Client: A glutamate on one of the target's helices lies against my nanobody's CDR2 loop. The target is a CRM domain-containing protein from Desulfurococcaceae.

Its sequence is: MRKKERKVGEVLSEPARVRLGKNGINENVLNEIKRHLDEEKIIKVKVLKSLIKMGYEVNQVAEEVASALNAEIIDVRGHTFTLRSKPKRS

The starting nanobody is: QVQLQESGGGLVQAGGSLRLSCAASGRISRIVNTGWYRQAPGKERELVATIYNGGSTYYADSVRGRFTIARDNAKNTVYLQMNSLNPEDTAVYYCNAFLLDEVDGQFKTYWGQGTQVTVSS

How do they meet?

Consultant: Every structure and outcome here is a computed prediction, with no lab measurement behind it. Numbering sequentially along each chain, without an antibody scheme, that glutamate is Glu64. CDR2 also touches target Ile25 and Tyr56, CDR1 reaches Leu30 and Ala68, and CDR3 meets the stretch from Ile25 to Asn31, plus Ala68 and Leu69. Each trial is compared with the best design so far, the template.

Client: The first trial is F98Q in CDR3, where Phe98 rests against target Ile25, Asn26, Glu27 and Leu30. What happens?

Consultant: It is predicted to bind far better and becomes the template. Gln98 stays against Asn26 and hydrogen-bonds to the backbone of Ile25 and Glu27, while binder Ser56 gains hydrogen bonds to target Glu64. An amide probably suits this exposed backbone because it satisfies polar groups that a phenyl ring only covers.

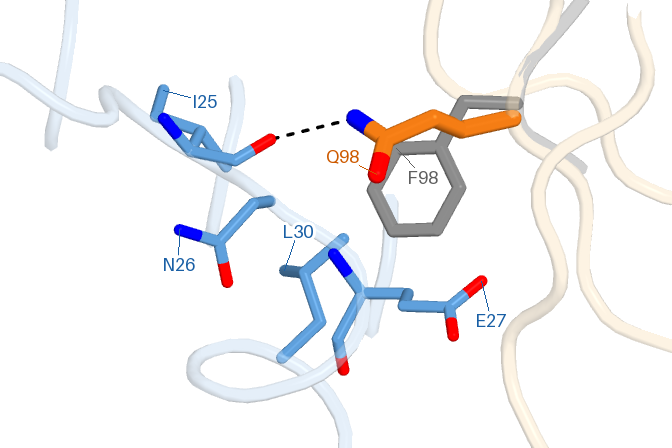
F98Q beside target Ile25, Asn26, Glu27 and Leu30, with the old side chain gray, the new one orange and target residues blue. Throughout, dashed lines are the polar contacts of just the one model drawn; only those that persist from model to model count as bonds in the text.

Client: In CDR1, Arg30 lies on target Ala68 and hydrogen-bonds to its backbone. What about R30S?

Consultant: That edit is predicted to impair binding, so Arg30 stays. Ser30 has no steady target contact, and binder Gln98 loses its bond to Ile25. Serine is probably too short to reach Ala68.

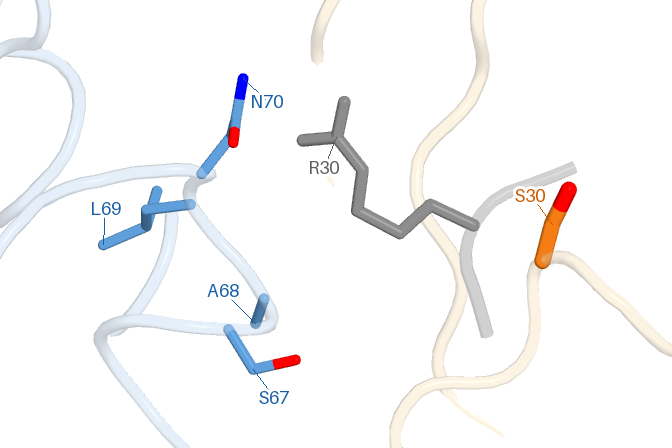
R30S near target Ser67, Ala68, Leu69 and Asn70.

Client: And Y52M? This CDR2 tyrosine touches target Ile25, Tyr56 and Glu64, and hydrogen-bonds to Tyr56.

Consultant: It comes out behind in the prediction and is dropped. Met52 still touches Ile25 and Glu64 but loses Tyr56, and binder Arg30 lets go of Ala68. Methionine offers greasy bulk, but engaging the target's tyrosine seems to take the ring, its hydroxyl or both.

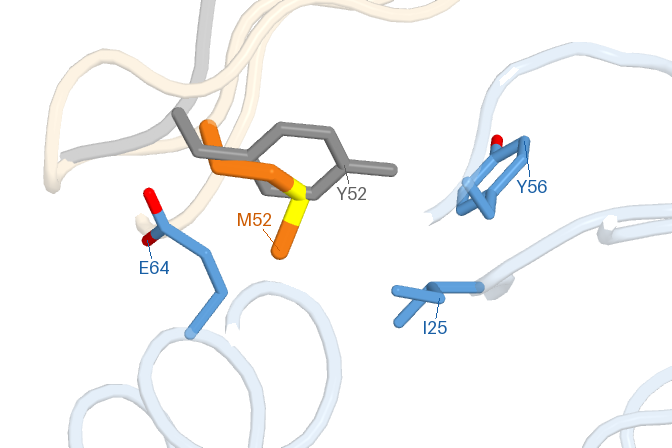
Y52M with target Ile25, Tyr56 and Glu64.

Client: Binder Ser56, also in CDR2, hydrogen-bonds to target Glu64 through both backbone and side chain. How does S56T fare?

Consultant: It is predicted to bind more tightly, and Thr56 joins the template. Both bonds survive, and the residue now touches target Gln60. The backbone of binder Gly55 also bonds to Glu64, while binder Tyr58 shifts from target Gly55 to Met54. Threonine keeps the hydroxyl and adds a methyl, which may improve packing and steady the loop.

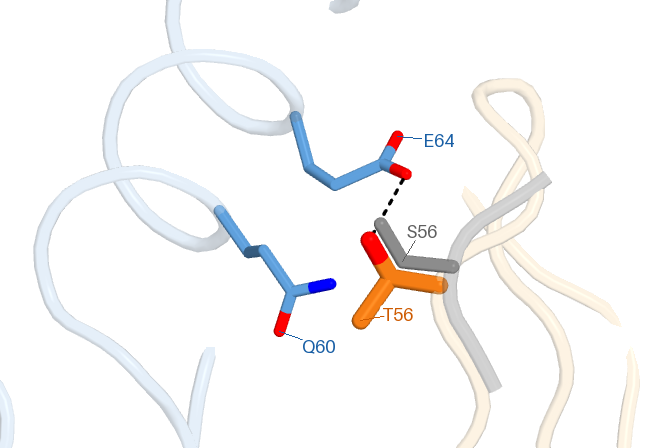
S56T beside target Gln60 and Glu64.

Client: Next is R30H/Q98N/F107L. Arg30 bonds to target Ala68, and Gln98 to Ile25 and Glu27. Phe107 in CDR3 lies against Glu27, Leu30, Asn31, Ala68 and Leu69, its backbone bonded to Asn31.

Consultant: The combination is predicted to bind far worse and is set aside. The nanobody cannot be placed reliably, so there are no new contacts to describe. All three side chains shrink and may fall short of their partners, but this trial cannot divide the blame.

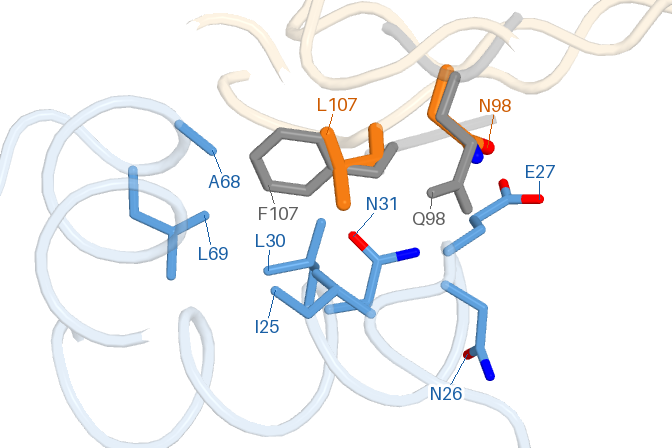
Q98N/F107L with target Ile25, Glu27, Leu30, Asn31, Ala68 and Leu69.

Client: What about F107Q alone, replacing the ring that spans target Leu30, Ala68 and Leu69?

Consultant: It is predicted to impair binding severely, so Phe107 stays. Again no dependable binding arrangement emerges. The ring bridges a largely nonpolar patch on two helices, and a polar amide is probably a poor cover for it. The same substitution that suits position 98 meets a very different surface here.

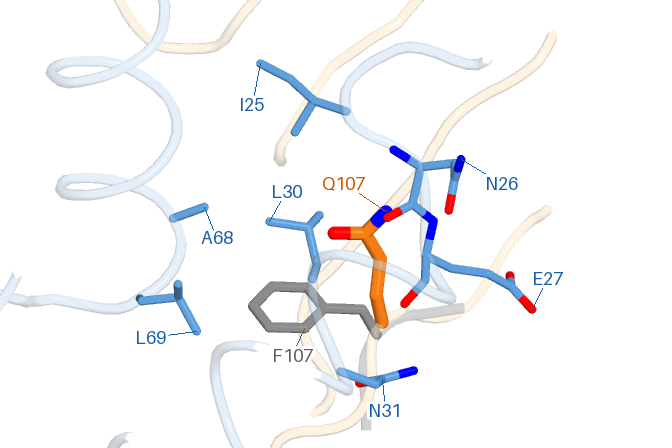
F107Q laid onto the template's pose, near target Glu27, Leu30, Asn31, Ala68 and Leu69.

Client: Consider S29D/R30G/Q106R. Binder Ser29 has no steady partner, Arg30 holds target Ala68, and Gln106 in CDR3 touches Asn31.

Consultant: This comes out far behind in the prediction, and none of it is kept. Neither Asp29 nor Gly30 settles on the target, while Arg106 still touches Asn31. Binder Val32 loses target Leu30, and binder Gly105 loses its bond to Lys34. Removing Arg30 is a plausible cause, though it is not isolated here.

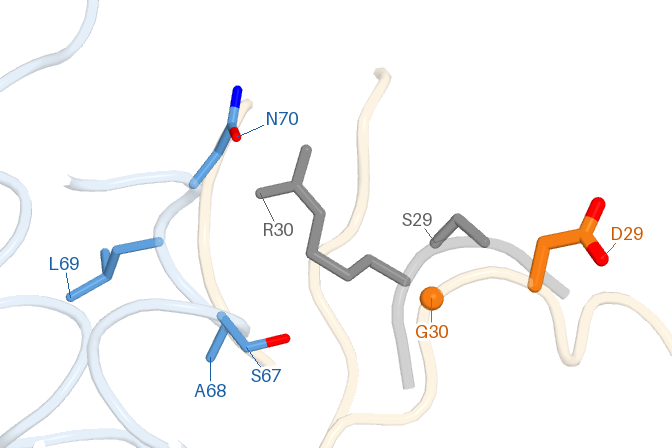
S29D/R30G near target Ser67, Ala68, Leu69 and Asn70.

Client: What does Y59F do? Tyr59 in CDR2 makes no lasting contact with the target.

Consultant: Predicted binding is about the same, and the template stands. Phe59 also stays clear of the target, so the missing hydroxyl presumably has no job at the interface.

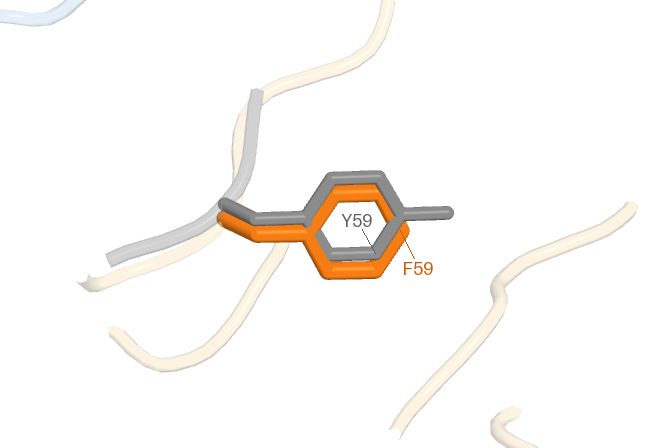
Y59F, with no target residue close enough to draw.

Client: And L99Q, at a CDR3 leucine with no steady target partner?

Consultant: It comes out level in the prediction and is not adopted. Gln99 finds no partner either, although binder Arg30 loses its packing against Ala68. Being next to an interface residue in sequence need not put a side chain against the target.

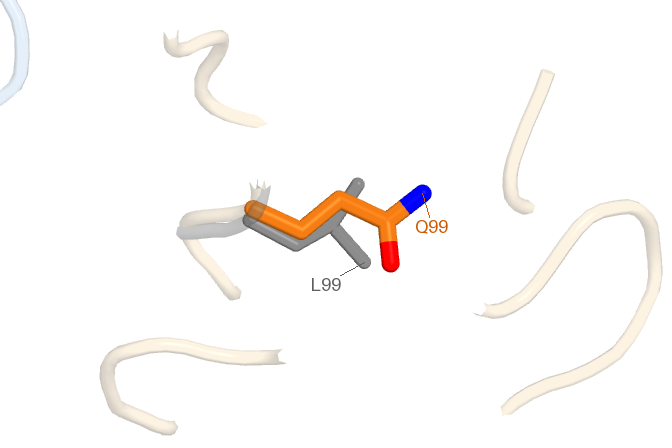
L99Q, with no target residue near enough to show.

Client: How about R30G by itself, at the arginine that bonds to the backbone of target Ala68?

Consultant: It is predicted to bind much more weakly, so the template keeps Arg30. Gly30 makes no stable contact, and binder Gly55 loses its bond to Glu64. This edit could therefore account for the result of S29D/R30G/Q106R. The penalty exceeds serine's, perhaps because glycine also loosens CDR1.

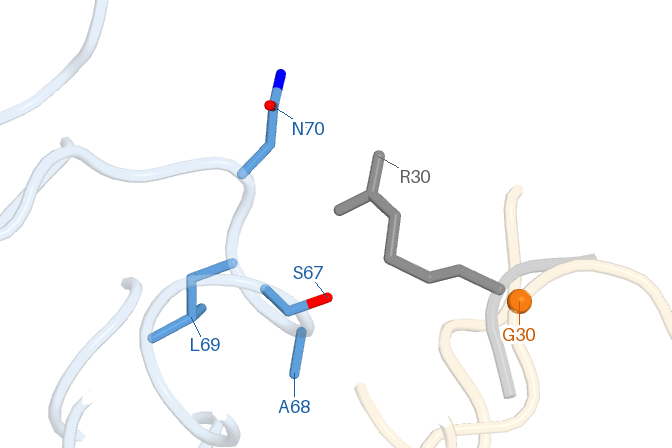
R30G beside target Ser67, Ala68, Leu69 and Asn70.

Client: Now G54D/Y58N/G105R. The backbones of binder Gly54 and Gly105 bond to target Glu64 and Lys34 respectively, and binder Tyr58 leans on target Met54 and Tyr56.

Consultant: The set is predicted to bind far worse and is discarded. Its placement is too uncertain to read contacts from. Charge repulsion is one possibility, with aspartate arriving near Glu64 and arginine near Lys34, but no single edit is shown to be responsible.

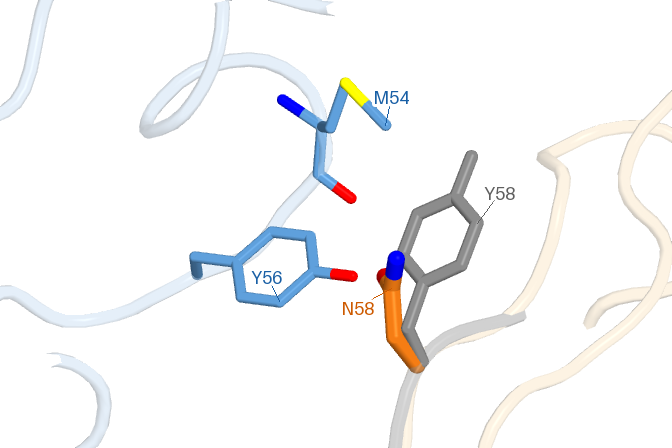
Y58N laid onto the template's pose, beside target Met54 and Tyr56.

Client: What of T56A? Binder Thr56 touches target Gln60 and bonds to Glu64 through its hydroxyl and backbone.

Consultant: It falls far behind in the prediction, and Thr56 remains. Ala56 only grazes Glu64, and the backbone bonds from binder Gly54 and Gly55 to that glutamate disappear too. This suggests that the side chain at 56 helps hold the whole turn around the carboxylate.

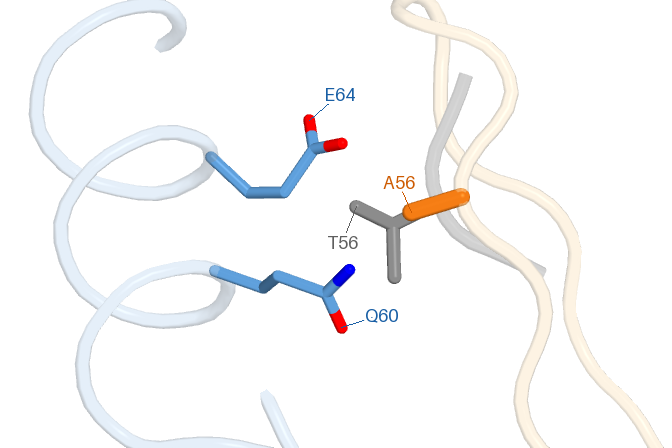
T56A with target Gln60 and Glu64.

Client: Binder Gln106 rests against target Asn31. How does Q106L compare?

Consultant: Predicted binding is essentially unchanged, so Gln106 stays. Leu106 touches Asn31 as well, which suggests that this contact does not depend on the glutamine's amide.

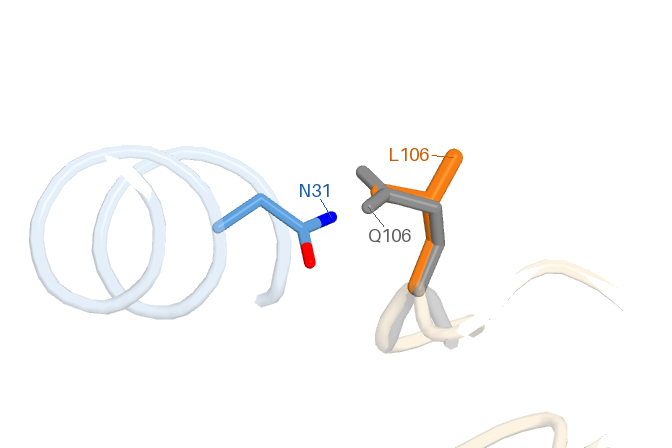
Q106L beside target Asn31.

Client: Then Y52L/N53G/Q106W. Tyr52 contacts target Ile25, Tyr56 and Glu64, its neighbor Asn53 just brushes Glu64 and Ser67, and Gln106 touches Asn31.

Consultant: Together they are predicted to impair binding greatly, and the template holds. Leu52 retains only Glu64, Gly53 scarcely reaches it, and Trp106 lies against Asn31 and Lys34. Hydrogen bonds from binder Arg30 to Ala68, Gly55 to Glu64 and Gln98 to Ile25 are lost. Given Y52M, losing the tyrosine probably contributes, though the other edits may add to the cost.

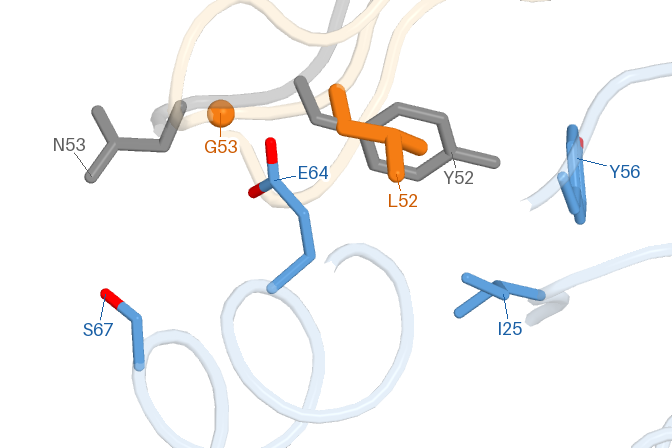
Y52L/N53G with target Ile25, Tyr56, Glu64 and Ser67.

Client: What about G54L/Y58V/G105Q? These are again the binder glycines bonded to target Glu64 and Lys34, and the tyrosine lying on target Met54 and Tyr56.

Consultant: This set comes out ahead in the prediction, and all three edits enter the template. Leu54 keeps the backbone bond to Glu64 and adds packing against Glu63, Glu64 and Ser67, while binder Asn53 gains a backbone bond to Glu64. Val58 touches only target Tyr56, and Gln105 hardly meets Lys34. Leucine covering the helix is a plausible source of the gain, but no variant isolates it. Evidently neither position strictly requires glycine.

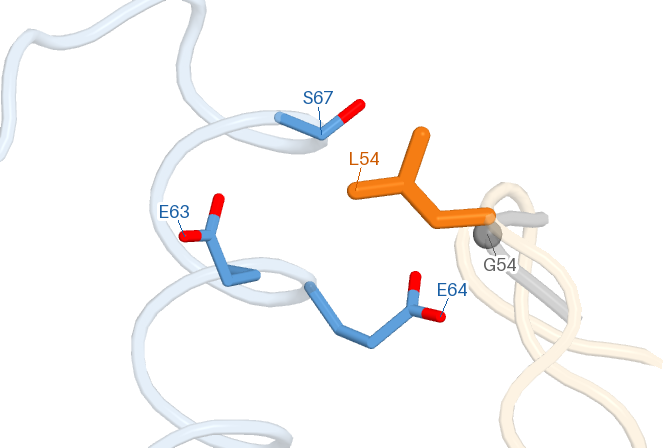
G54L beside target Glu63, Glu64 and Ser67.

Client: Leu100 in CDR3 makes glancing contact with target Lys34. What does L100F bring?

Consultant: The prediction shows no real change, and Leu100 is retained. Phe100 settles against Lys34 and the backbone of binder Gln105 bonds to that lysine, but binder Gln106 loses Asn31. These shifts may cancel, or contact with Lys34 may count for little.

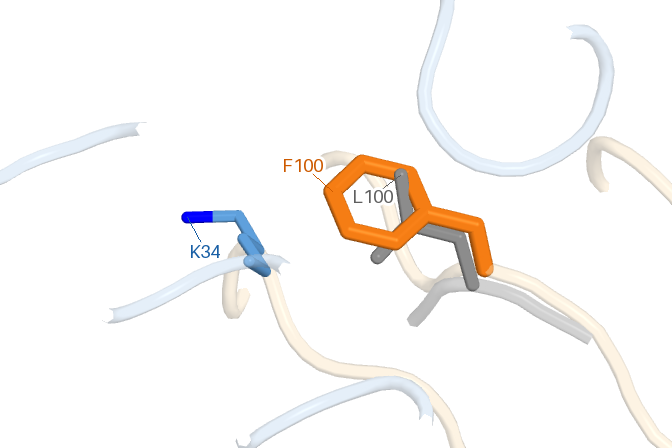
L100F next to target Lys34.

Client: And R30N/T56L/V58T? Arg30 holds target Ala68, Thr56 engages Gln60 and Glu64, and Val58 touches target Tyr56.

Consultant: That variant is predicted to bind more weakly and is not carried forward. Asn30 has no steady contact. Leu56 lies against Gln60, Val61 and Glu64, keeping the backbone bond but lacking the hydroxyl's, while Thr58 adds a hydrogen bond to target Tyr56. Binder Arg64 also bonds to target Met54. The new contacts apparently do not make up for losses at Ala68, Glu64 and elsewhere, though each edit's share is unknown.

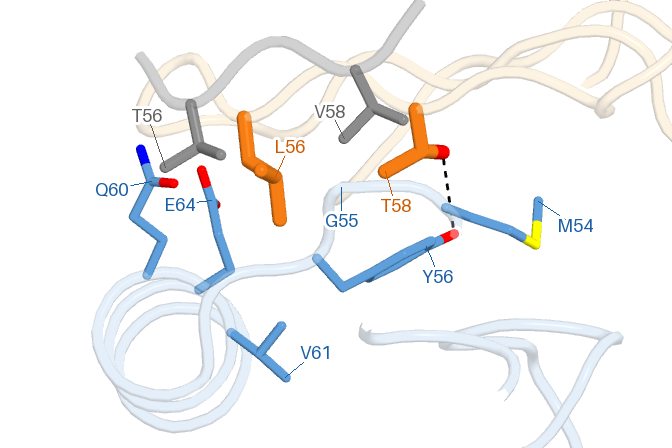
T56L/V58T with target Met54, Tyr56, Gln60, Val61 and Glu64.

Client: Binder Gly55 bonds to target Glu64 through its backbone. How does G55H do?

Consultant: It is predicted to bind about as well, so the template is unchanged. His55 makes the same bond, probably because a main-chain contact can survive a new side chain that has room.

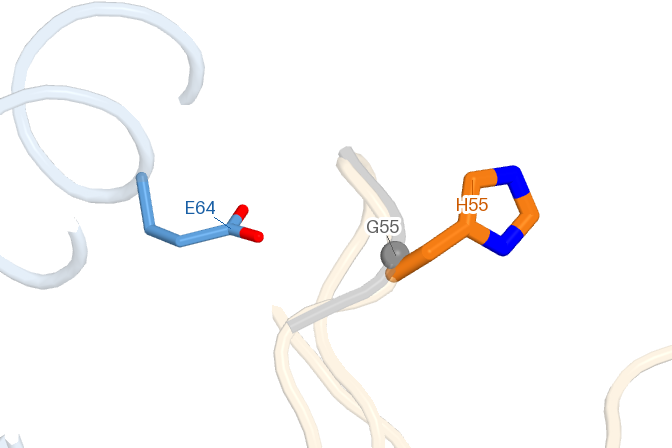
G55H beside target Glu64.

Client: Which design is best overall?

Consultant: The one carrying G54L/S56T/Y58V/F98Q/G105Q. It is predicted to bind far better than the start, and its interface is modelled with confidence.

Its sequence is: QVQLQESGGGLVQAGGSLRLSCAASGRISRIVNTGWYRQAPGKERELVATIYNLGTTVYADSVRGRFTIARDNAKNTVYLQMNSLNPEDTAVYYCNAQLLDEVDQQFKTYWGQGTQVTVSS

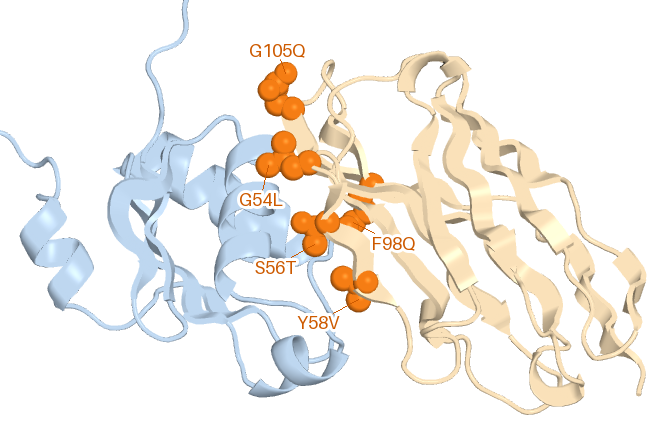
The whole final complex, with the target pale blue, the binder pale orange and the side chains that differ from the start as orange spheres.

Client: So what does this target want from a binder?

Consultant: The predictions favor a CDR2 turn wrapped around target Glu64, with backbone hydrogen bonds from binder positions 53 to 56. Threonine is the best residue tried at 56, offering both a hydroxyl and packing. Tyrosine at 52 links target Ile25, Tyr56 and Glu64. Leucine at 54 fits against the helix, although its support comes only from a combined trial.

Elsewhere in the binder, they favor glutamine at 98 to pair with the backbone of target Ile25 and Glu27, phenylalanine at 107 to cover Leu30, Ala68 and Leu69, and a long arginine at 30 to reach the backbone of Ala68. Binder Val32 on the nonpolar patch and Thr109 bonded to Glu27 add to the modelled interface, but neither is varied.

They disfavor shortening Arg30, trading Tyr52 for a nonaromatic residue, cutting Thr56 to alanine or making Phe107 polar, and possibly placing like charges beside target Glu64 or Lys34. The single edits at binder positions 55, 59, 99, 100 and 106 change little, so those look like the places with the most freedom.